# Designing a nanobody against UPF0102 protein A2110_02410

The target is the bacterial UPF0102 protein A2110_02410.

Target sequence: MAKHNVTGAQGEEAAQQFLKRKRYRVLERNIRTRLAEIDLVCRSPRRDTLVFVEVRARTENNAGSPEESIGRAKRTRLVRAAEAYVALKNYTGMYRIDAVCIVFSPSGEILRINHYENITE

Starting nanobody, numbered sequentially along its chain: QVQLQESGGGLVQAGGSLRLSCAASGSISRKRPTGWYRQAPGKLRELVAAIYYPGDIDYADSVKGRFTISRDNAKNTVYLQMNSLKAEDTAVYYCNAGQYFSGLRWMYWGQGTQVTVSS

A model of the two together, with the target as the first chain:
Amino acid sequence: MAKHNVTGAQGEEAAQQFLKRKRYRVLERNIRTRLAEIDLVCRSPRRDTLVFVEVRARTENNAGSPEESIGRAKRTRLVRAAEAYVALKNYTGMYRIDAVCIVFSPSGEILRINHYENITE
Amino acid sequence: QVQLQESGGGLVQAGGSLRLSCAASGSISRKRPTGWYRQAPGKLRELVAAIYYPGDIDYADSVKGRFTISRDNAKNTVYLQMNSLKAEDTAVYYCNAGQYFSGLRWMYWGQGTQVTVSS
């Protein structure tokens, strides 16, 4: 019986719509690399930067914010996954790693969405 | 502004060894992932070995136990020691290095060096 895994799929869809409204172009979803899965690969609104997006979602009832789930180990894996993707695609431009964090009500309504640029400095 | 120069490629018999070098010139970020990739004719470029900040190493499954990547920071050079070479290791080998500035990242690539393993 699934307990909270529904918010993963809901979160990814919400993140995509949110980023599209910010004029990001979503290029790929759920890309597996040798090192980690990448939730979204986007082009920035000016098209000069490839943006890898980690999506984190929580239901409001639970302890901890979605932001707290992106620890140092996860950030390291995201950097490595982005590097692997860039190398595989022979991409030579600039890239960065962002996060989109979402809180849902228990009924599935979006209570907030926050976009954090450059989470892996 | 960064240039990468590979060397050490050539023709070698199966079972033999080669050591590739990749020397970097120009300004480089302190947080620089670096690695070796290869591309055989008609195939996609694939990872061989990479060093990630702060020092973790990843190897492709096909080369684990046979290849060793290392870095000499004083010489700004990355090495790939290739032992027990097989015909399927024949490819052009490229090194790369990442650059990081103010939250933005990008990669530099060398021109490649040919490795040919004869049976």

Every structure and binding effect described here is predicted by computation, and none has been measured.

## CDR2 and the target's Arg80

What does Tyr52Lys do to the starting design, our first running best? The nanobody's Tyr52, in CDR2, rests against the target's Leu35, Arg80 and Glu83.

Result: The mutant is predicted to bind far worse, and no reliable pose emerges. Lysine probably cannot replace the broad ring, and it would bring positive charge near target Arg80.

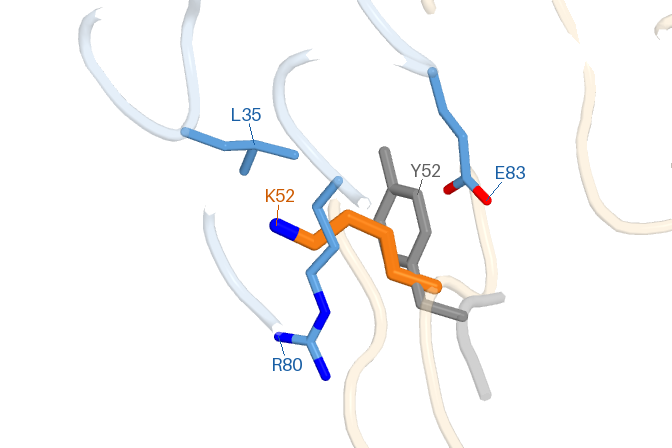
Tyr52Lys overlaid on the starting pose near Leu35, Arg80 and Glu83, with the old side chain gray, the new one orange and target residues blue. Throughout, dashed lines are the polar contacts of just the one model drawn; a bond that most other predictions lack is treated as absent in the text.

How does Tyr52Thr + Asp58Glu + Met107Gly fare? Besides Tyr52, this replaces Asp58, which forms a salt bridge with target Arg34, and CDR3's Met107, which touches target Glu83 and Val86.

Result: Predicted affinity is much lower, again without a trustworthy pose. Shrinking two packing side chains may hollow out the interface, though no single substitution can be blamed.

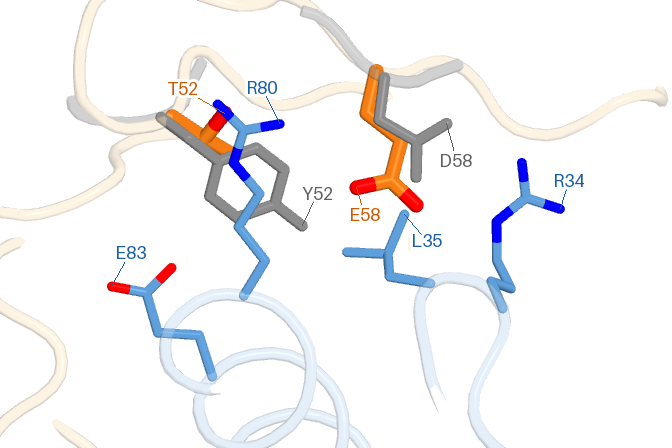
Tyr52Thr and Asp58Glu overlaid on the starting pose near target Arg34, Leu35, Arg80 and Glu83.

What happens with Asp56Gln? Asp56, in CDR2, lies against target Arg80 and forms a salt bridge with it.

Result: Predicted binding is about the same, and Asp56 stays. Gln56 touches and hydrogen-bonds to Arg80, while framework Tyr37 gains contact with target Leu88. A neutral polar partner for Arg80 seems sufficient.

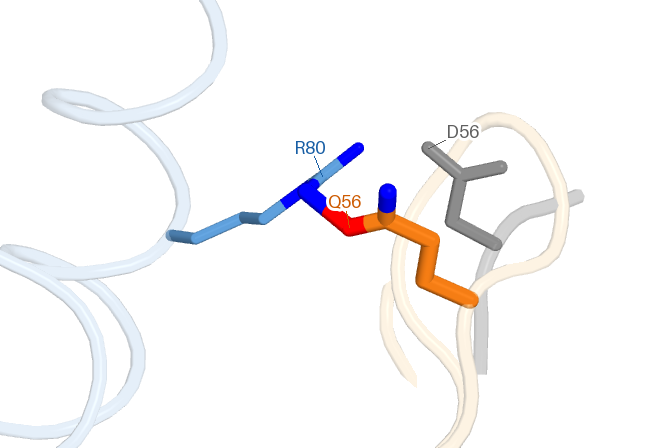
Asp56Gln beside target Arg80.

## CDR3 and the target's Tyr95 strand

What follows from Arg105Gln? Arg105 contacts target Val79 and Tyr95, pairs backbone to backbone with Tyr95, and hydrogen-bonds to target Thr120.

Result: The substitution is predicted to weaken binding. The pose is too uncertain to read, but glutamine may be too short to span this site.

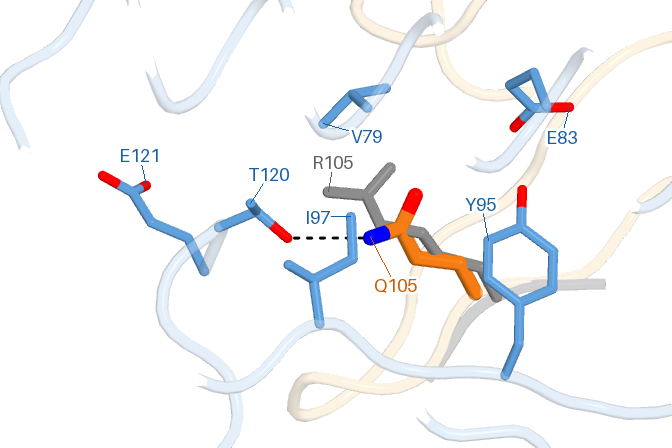
Arg105Gln with target Val79, Tyr95, Thr120 and Glu121.

And next door, what about Trp106Arg? Trp106 leans on target Met94.

Result: This mutant is predicted to bind better and becomes the running best. Arg106 keeps the Met94 contact and adds a hydrogen bond to the backbone of target Thr92. Its hydrocarbon stem can pack while its tip donates hydrogen bonds, which plausibly explains the gain.

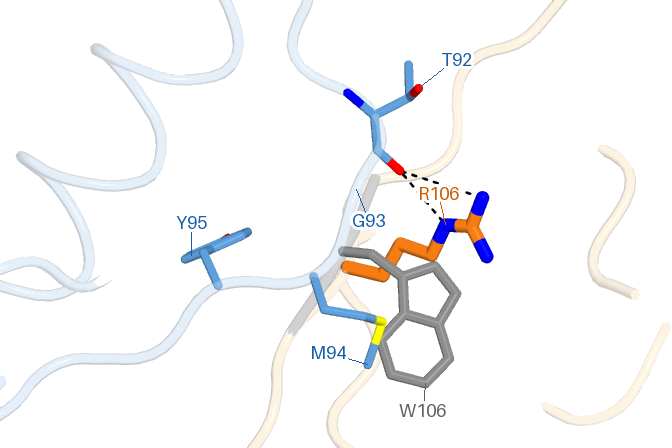
Trp106Arg with target Thr92, Gly93, Met94 and Tyr95.

What does the isomer swap Leu104Ile do? Leu104 sits against target Met94 and Arg96.

Result: The modelled interface deteriorates. Ile104 touches only Met94, Arg106 loses its bond to target Thr92, and Met107 leaves target Glu83. The nanobody's Arg32 gains links to target Glu83 and Tyr95, apparently without compensating. Branching nearer the backbone may shift the loop.

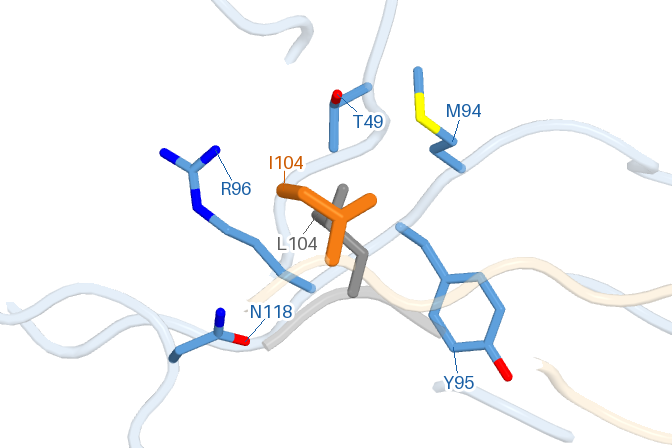
Leu104Ile with target Met94, Tyr95 and Arg96.

How does Gly103Ile affect the loop? Gly103 only grazes target Tyr95, Arg96 and Asn118.

Result: Predicted affinity is lower, although Ile103 settles against Asn118. The loop may need a backbone shape that glycine adopts more easily.

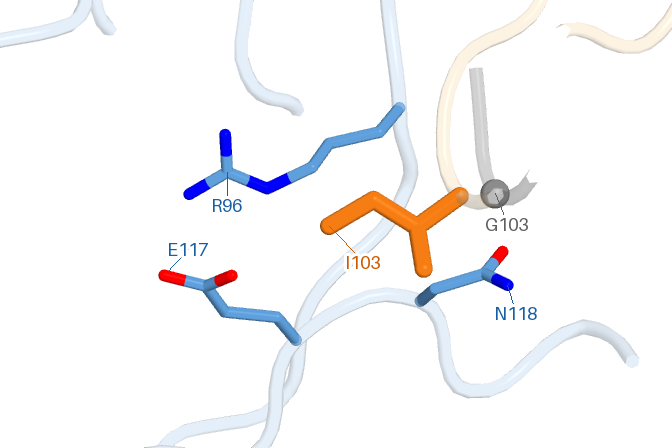
Gly103Ile with target Arg96, Glu117 and Asn118.

What about Ser102Arg? Ser102 makes no lasting contact with the target.

Result: Predicted binding is essentially unchanged, and serine stays. Arg102 finds no steady partner either, so it probably faces solvent.

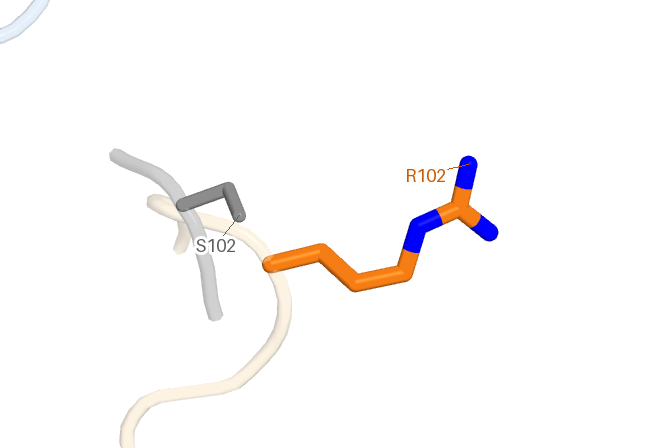
Ser102Arg, with no target residue near enough to draw.

What does Gly103Ser do? A small polar side chain now replaces the glycine that skims target Tyr95, Arg96 and Asn118.

Result: It is predicted to weaken binding, even though Ser103 touches Asn118 and hydrogen-bonds to it through both backbone and side chain. With serine and isoleucine both costly, glycine's conformational freedom looks more valuable than added contacts.

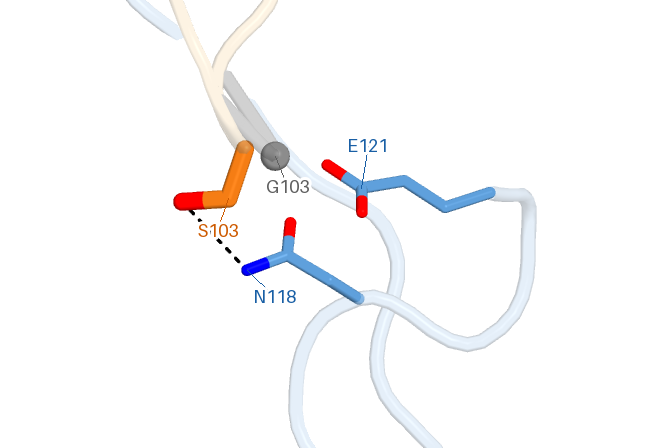
Gly103Ser with target Asn118 and Glu121.

## Position 59 and the CDR3 loop

What comes of Tyr59Leu? Tyr59, in CDR2, hydrogen-bonds to target Arg34 through its backbone.

Result: Predicted affinity holds roughly level, and the substitution is not kept. Leu59 makes the same backbone bond, which suggests that the ring contributes little.

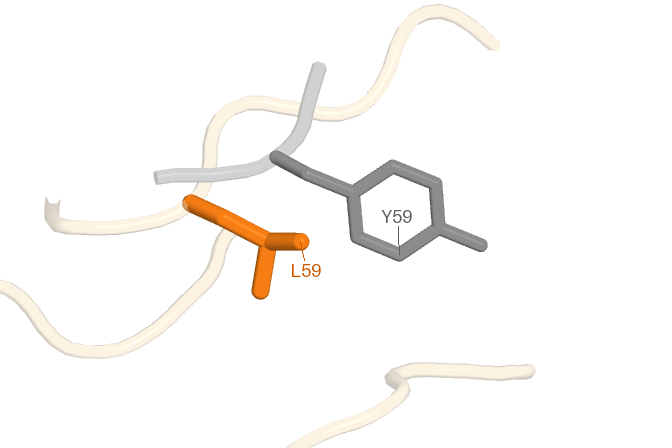
Tyr59Leu, with no target residue close enough to be shown.

How does Arg105Ile compare? In the running best, Arg105 contacts target Val79 and Tyr95, pairs with Tyr95's backbone, and hydrogen-bonds to target Thr120 and Glu121.

Result: The mutant is predicted to bind worse. Ile105 retains only the Tyr95 interactions. Elsewhere, the nanobody's Pro33, Asn96 and Gly103 pick up target Val79, Glu83 and Asn118, respectively. As with glutamine, reach may be the problem, and isoleucine also lacks a polar tip.

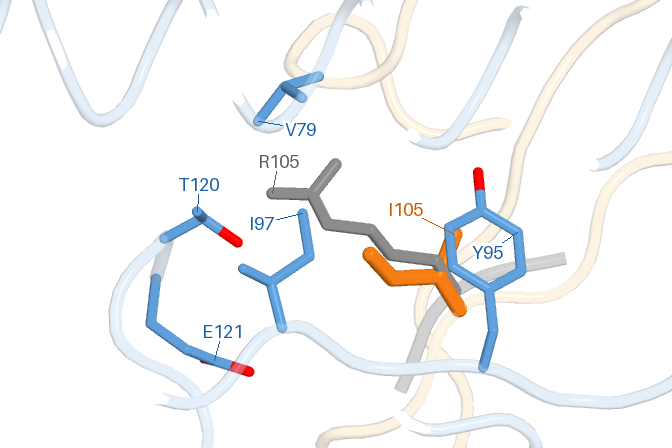
Arg105Ile with target Val79, Tyr95, Thr120 and Glu121.

What happens with Tyr59Leu + Gly103Leu + Arg106Lys? Tyr59 bonds to target Arg34, Gly103 brushes the target near Asn118, and Arg106 engages target Thr92 and Met94.

Result: The modelled interface deteriorates. Leu59 hardly reaches Arg34, Leu103 meets Asn118, and Lys106 keeps Met94 but loses the Thr92 bond. Since Tyr59Leu alone is neutral, the CDR3 substitutions are the likelier causes.

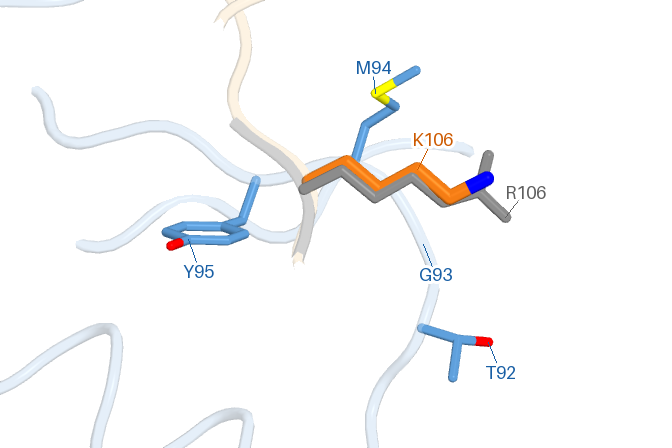
Arg106Lys with target Thr92, Gly93, Met94 and Tyr95.

And Tyr59Ile + Tyr100Leu + Arg105Ile? Alongside Tyr59's bond to target Arg34 and Arg105's network around target Tyr95, this involves Tyr100, which lightly touches target Thr120 and Glu121.

Result: Predicted affinity is far lower. Neither Ile59 nor Leu100 holds a steady contact, and Ile105 keeps only Tyr95, while Pro33 gains target Val79. The drop exceeds that of Arg105Ile alone, so the other substitutions probably add to it.

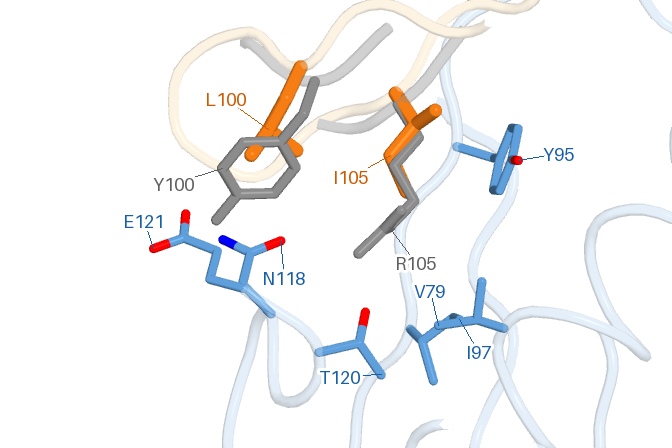
Arg105Ile and Tyr100Leu with target Tyr95, Asn118, Thr120 and Glu121.

## CDR1, CDR2 and the target's helix

What does Pro33Ala + Tyr52Glu + Tyr100Pro do? Pro33, in CDR1, touches target Glu83. Tyr52 now rests on target Arg80, and Tyr100 grazes target Thr120 and Glu121.

Result: The combination is predicted to weaken binding greatly, and no dependable pose is found. Losing Tyr52 is a plausible cause, though a proline could also distort CDR3.

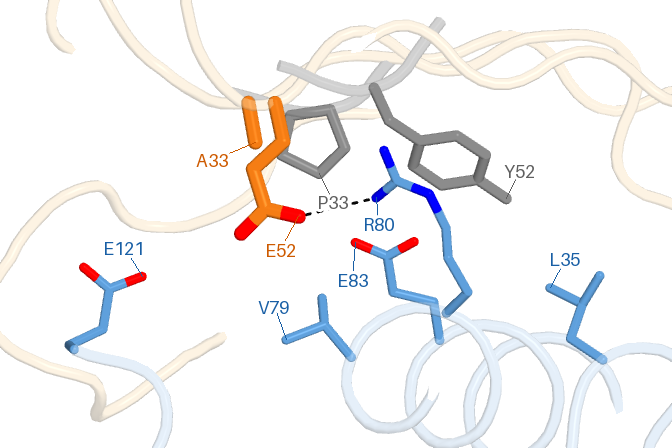
Tyr52Glu and Pro33Ala with target Leu35, Arg80 and Glu83.

What about Pro33Gly by itself? This removes the proline ring lying against target Glu83.

Result: The substitution is predicted to strengthen binding and joins Trp106Arg in the running best. Gly33 has no steady target contact, so contacts do not explain the gain. Perhaps a freer backbone lets the loops settle.

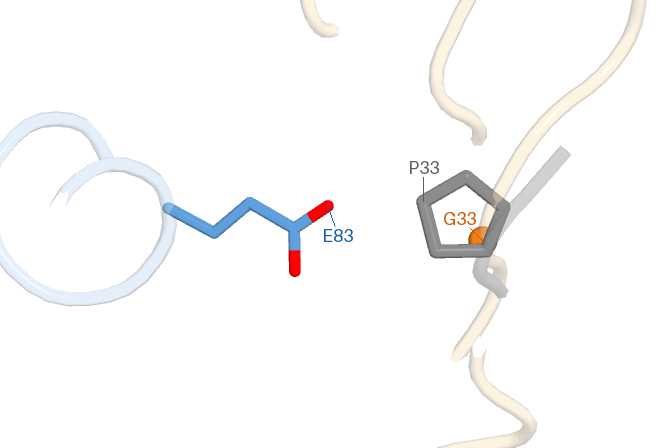
Pro33Gly beside target Glu83.

How does Tyr52Arg + Asp56Arg + Gly103Ser fare? Tyr52 covers target Arg80, Asp56 pairs with its charge, and Gly103 lies near target Asn118.

Result: This mutant is predicted to bind much worse. Both new arginines sit close to Arg80 and probably repel it, although Arg52 forms a salt bridge with target Glu83. Asp58 switches from target Arg34 to Arg80, and Arg105 loses its bond to target Glu121. Ser103, already costly alone, again bonds to Asn118.

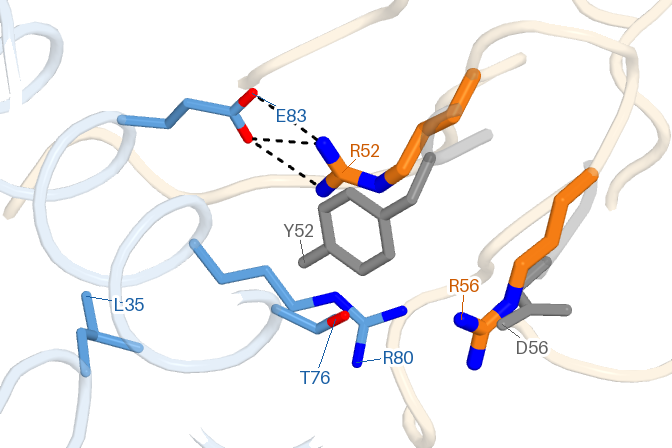
Tyr52Arg and Asp56Arg with target Leu35, Thr76, Arg80 and Glu83.

What does the uncharged Tyr52Val do where the ring meets target Arg80?

Result: The modelled interface deteriorates sharply. Val52 touches target Val79 and Arg80, while Arg105 loses its bond to target Glu121. Unfavorable charge therefore cannot be the whole story at position 52, and the large aromatic face itself probably matters.

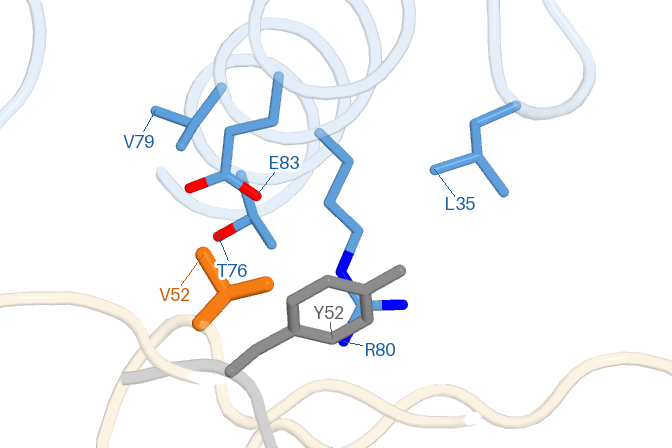
Tyr52Val with target Leu35, Val79, Arg80 and Glu83.

What follows from Thr34Asn? Thr34, in CDR1, has no persistent partner on the target.

Result: Predicted binding barely moves, and threonine stays. Asn34 also lacks a steady contact, consistent with a position outside the interface.

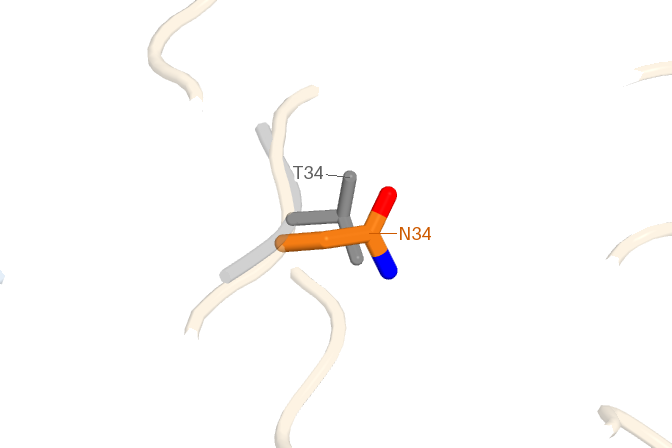
Thr34Asn, with no target residue within drawing range.

## The target's Arg34 and Tyr95

What happens with Asp58Glu + Gly98Leu + Arg105Tyr? Asp58 forms a salt bridge with target Arg34, and CDR3's Gly98 has no stable contact. Arg105 engages target Val79, Tyr95, Thr120 and Glu121.

Result: The modelled interface improves, and all three substitutions enter the running best. Glu58 preserves the salt bridge, and Leu98 packs against target Glu83 and Tyr95. Tyr105 keeps the Tyr95 interactions and a hydrogen bond to Thr120. Tyr52 regains Glu83, while framework Leu44 loses target Leu88.

Leucine may fill an empty space, and tyrosine may supply the reach that glutamine and isoleucine lack. None of the three is tested alone, so the credit belongs to the set.

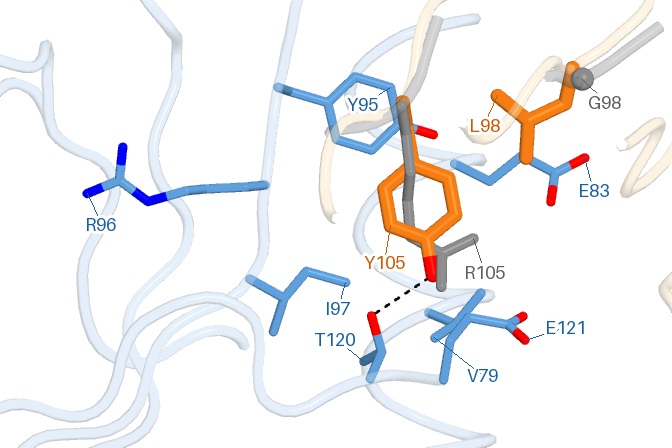
Arg105Tyr and Gly98Leu with target Val79, Glu83, Tyr95 and Thr120.

## What this target wants

The best design overall carries Pro33Gly + Asp58Glu + Gly98Leu + Arg105Tyr + Trp106Arg. It is predicted to bind far better than the start, with a confidently modelled interface.

Final nanobody: QVQLQESGGGLVQAGGSLRLSCAASGSISRKRGTGWYRQAPGKLRELVAAIYYPGDIEYADSVKGRFTISRDNAKNTVYLQMNSLKAEDTAVYYCNALQYFSGLYRMYWGQGTQVTVSS

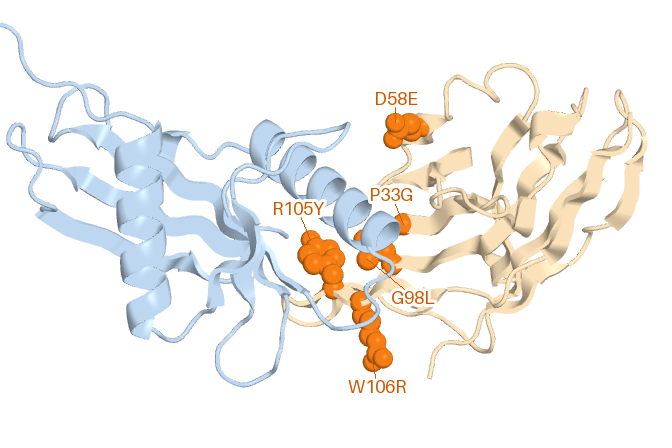
The final complex, with the target pale blue, the nanobody pale orange and side chains that differ from the start as orange spheres.

Around the target's Arg34 and Arg80, the predictions favor tyrosine at nanobody position 52, an acid at 58, and aspartate or glutamine at 56. Along the target's Tyr95 strand, they favor glycine at 103, leucine at 104 and arginine at 106. Position 105 pairs with that strand and seems to need a long side chain with a polar tip, such as arginine or tyrosine. Glycine is favored at 33, as is leucine at 98 in combination with Glu58 and Tyr105.

The nanobody's Tyr37, Met107 and Trp109 rest against target Ala87, and its Arg45 bonds to target Asn90, though none is tested individually. Positions 34, 59 and 102 tolerate the single substitutions tried.

The predictions argue against replacing Tyr52, placing positive charge beside target Arg80, adding a side chain at 103, putting isoleucine at 104, or shortening the side chain at 105.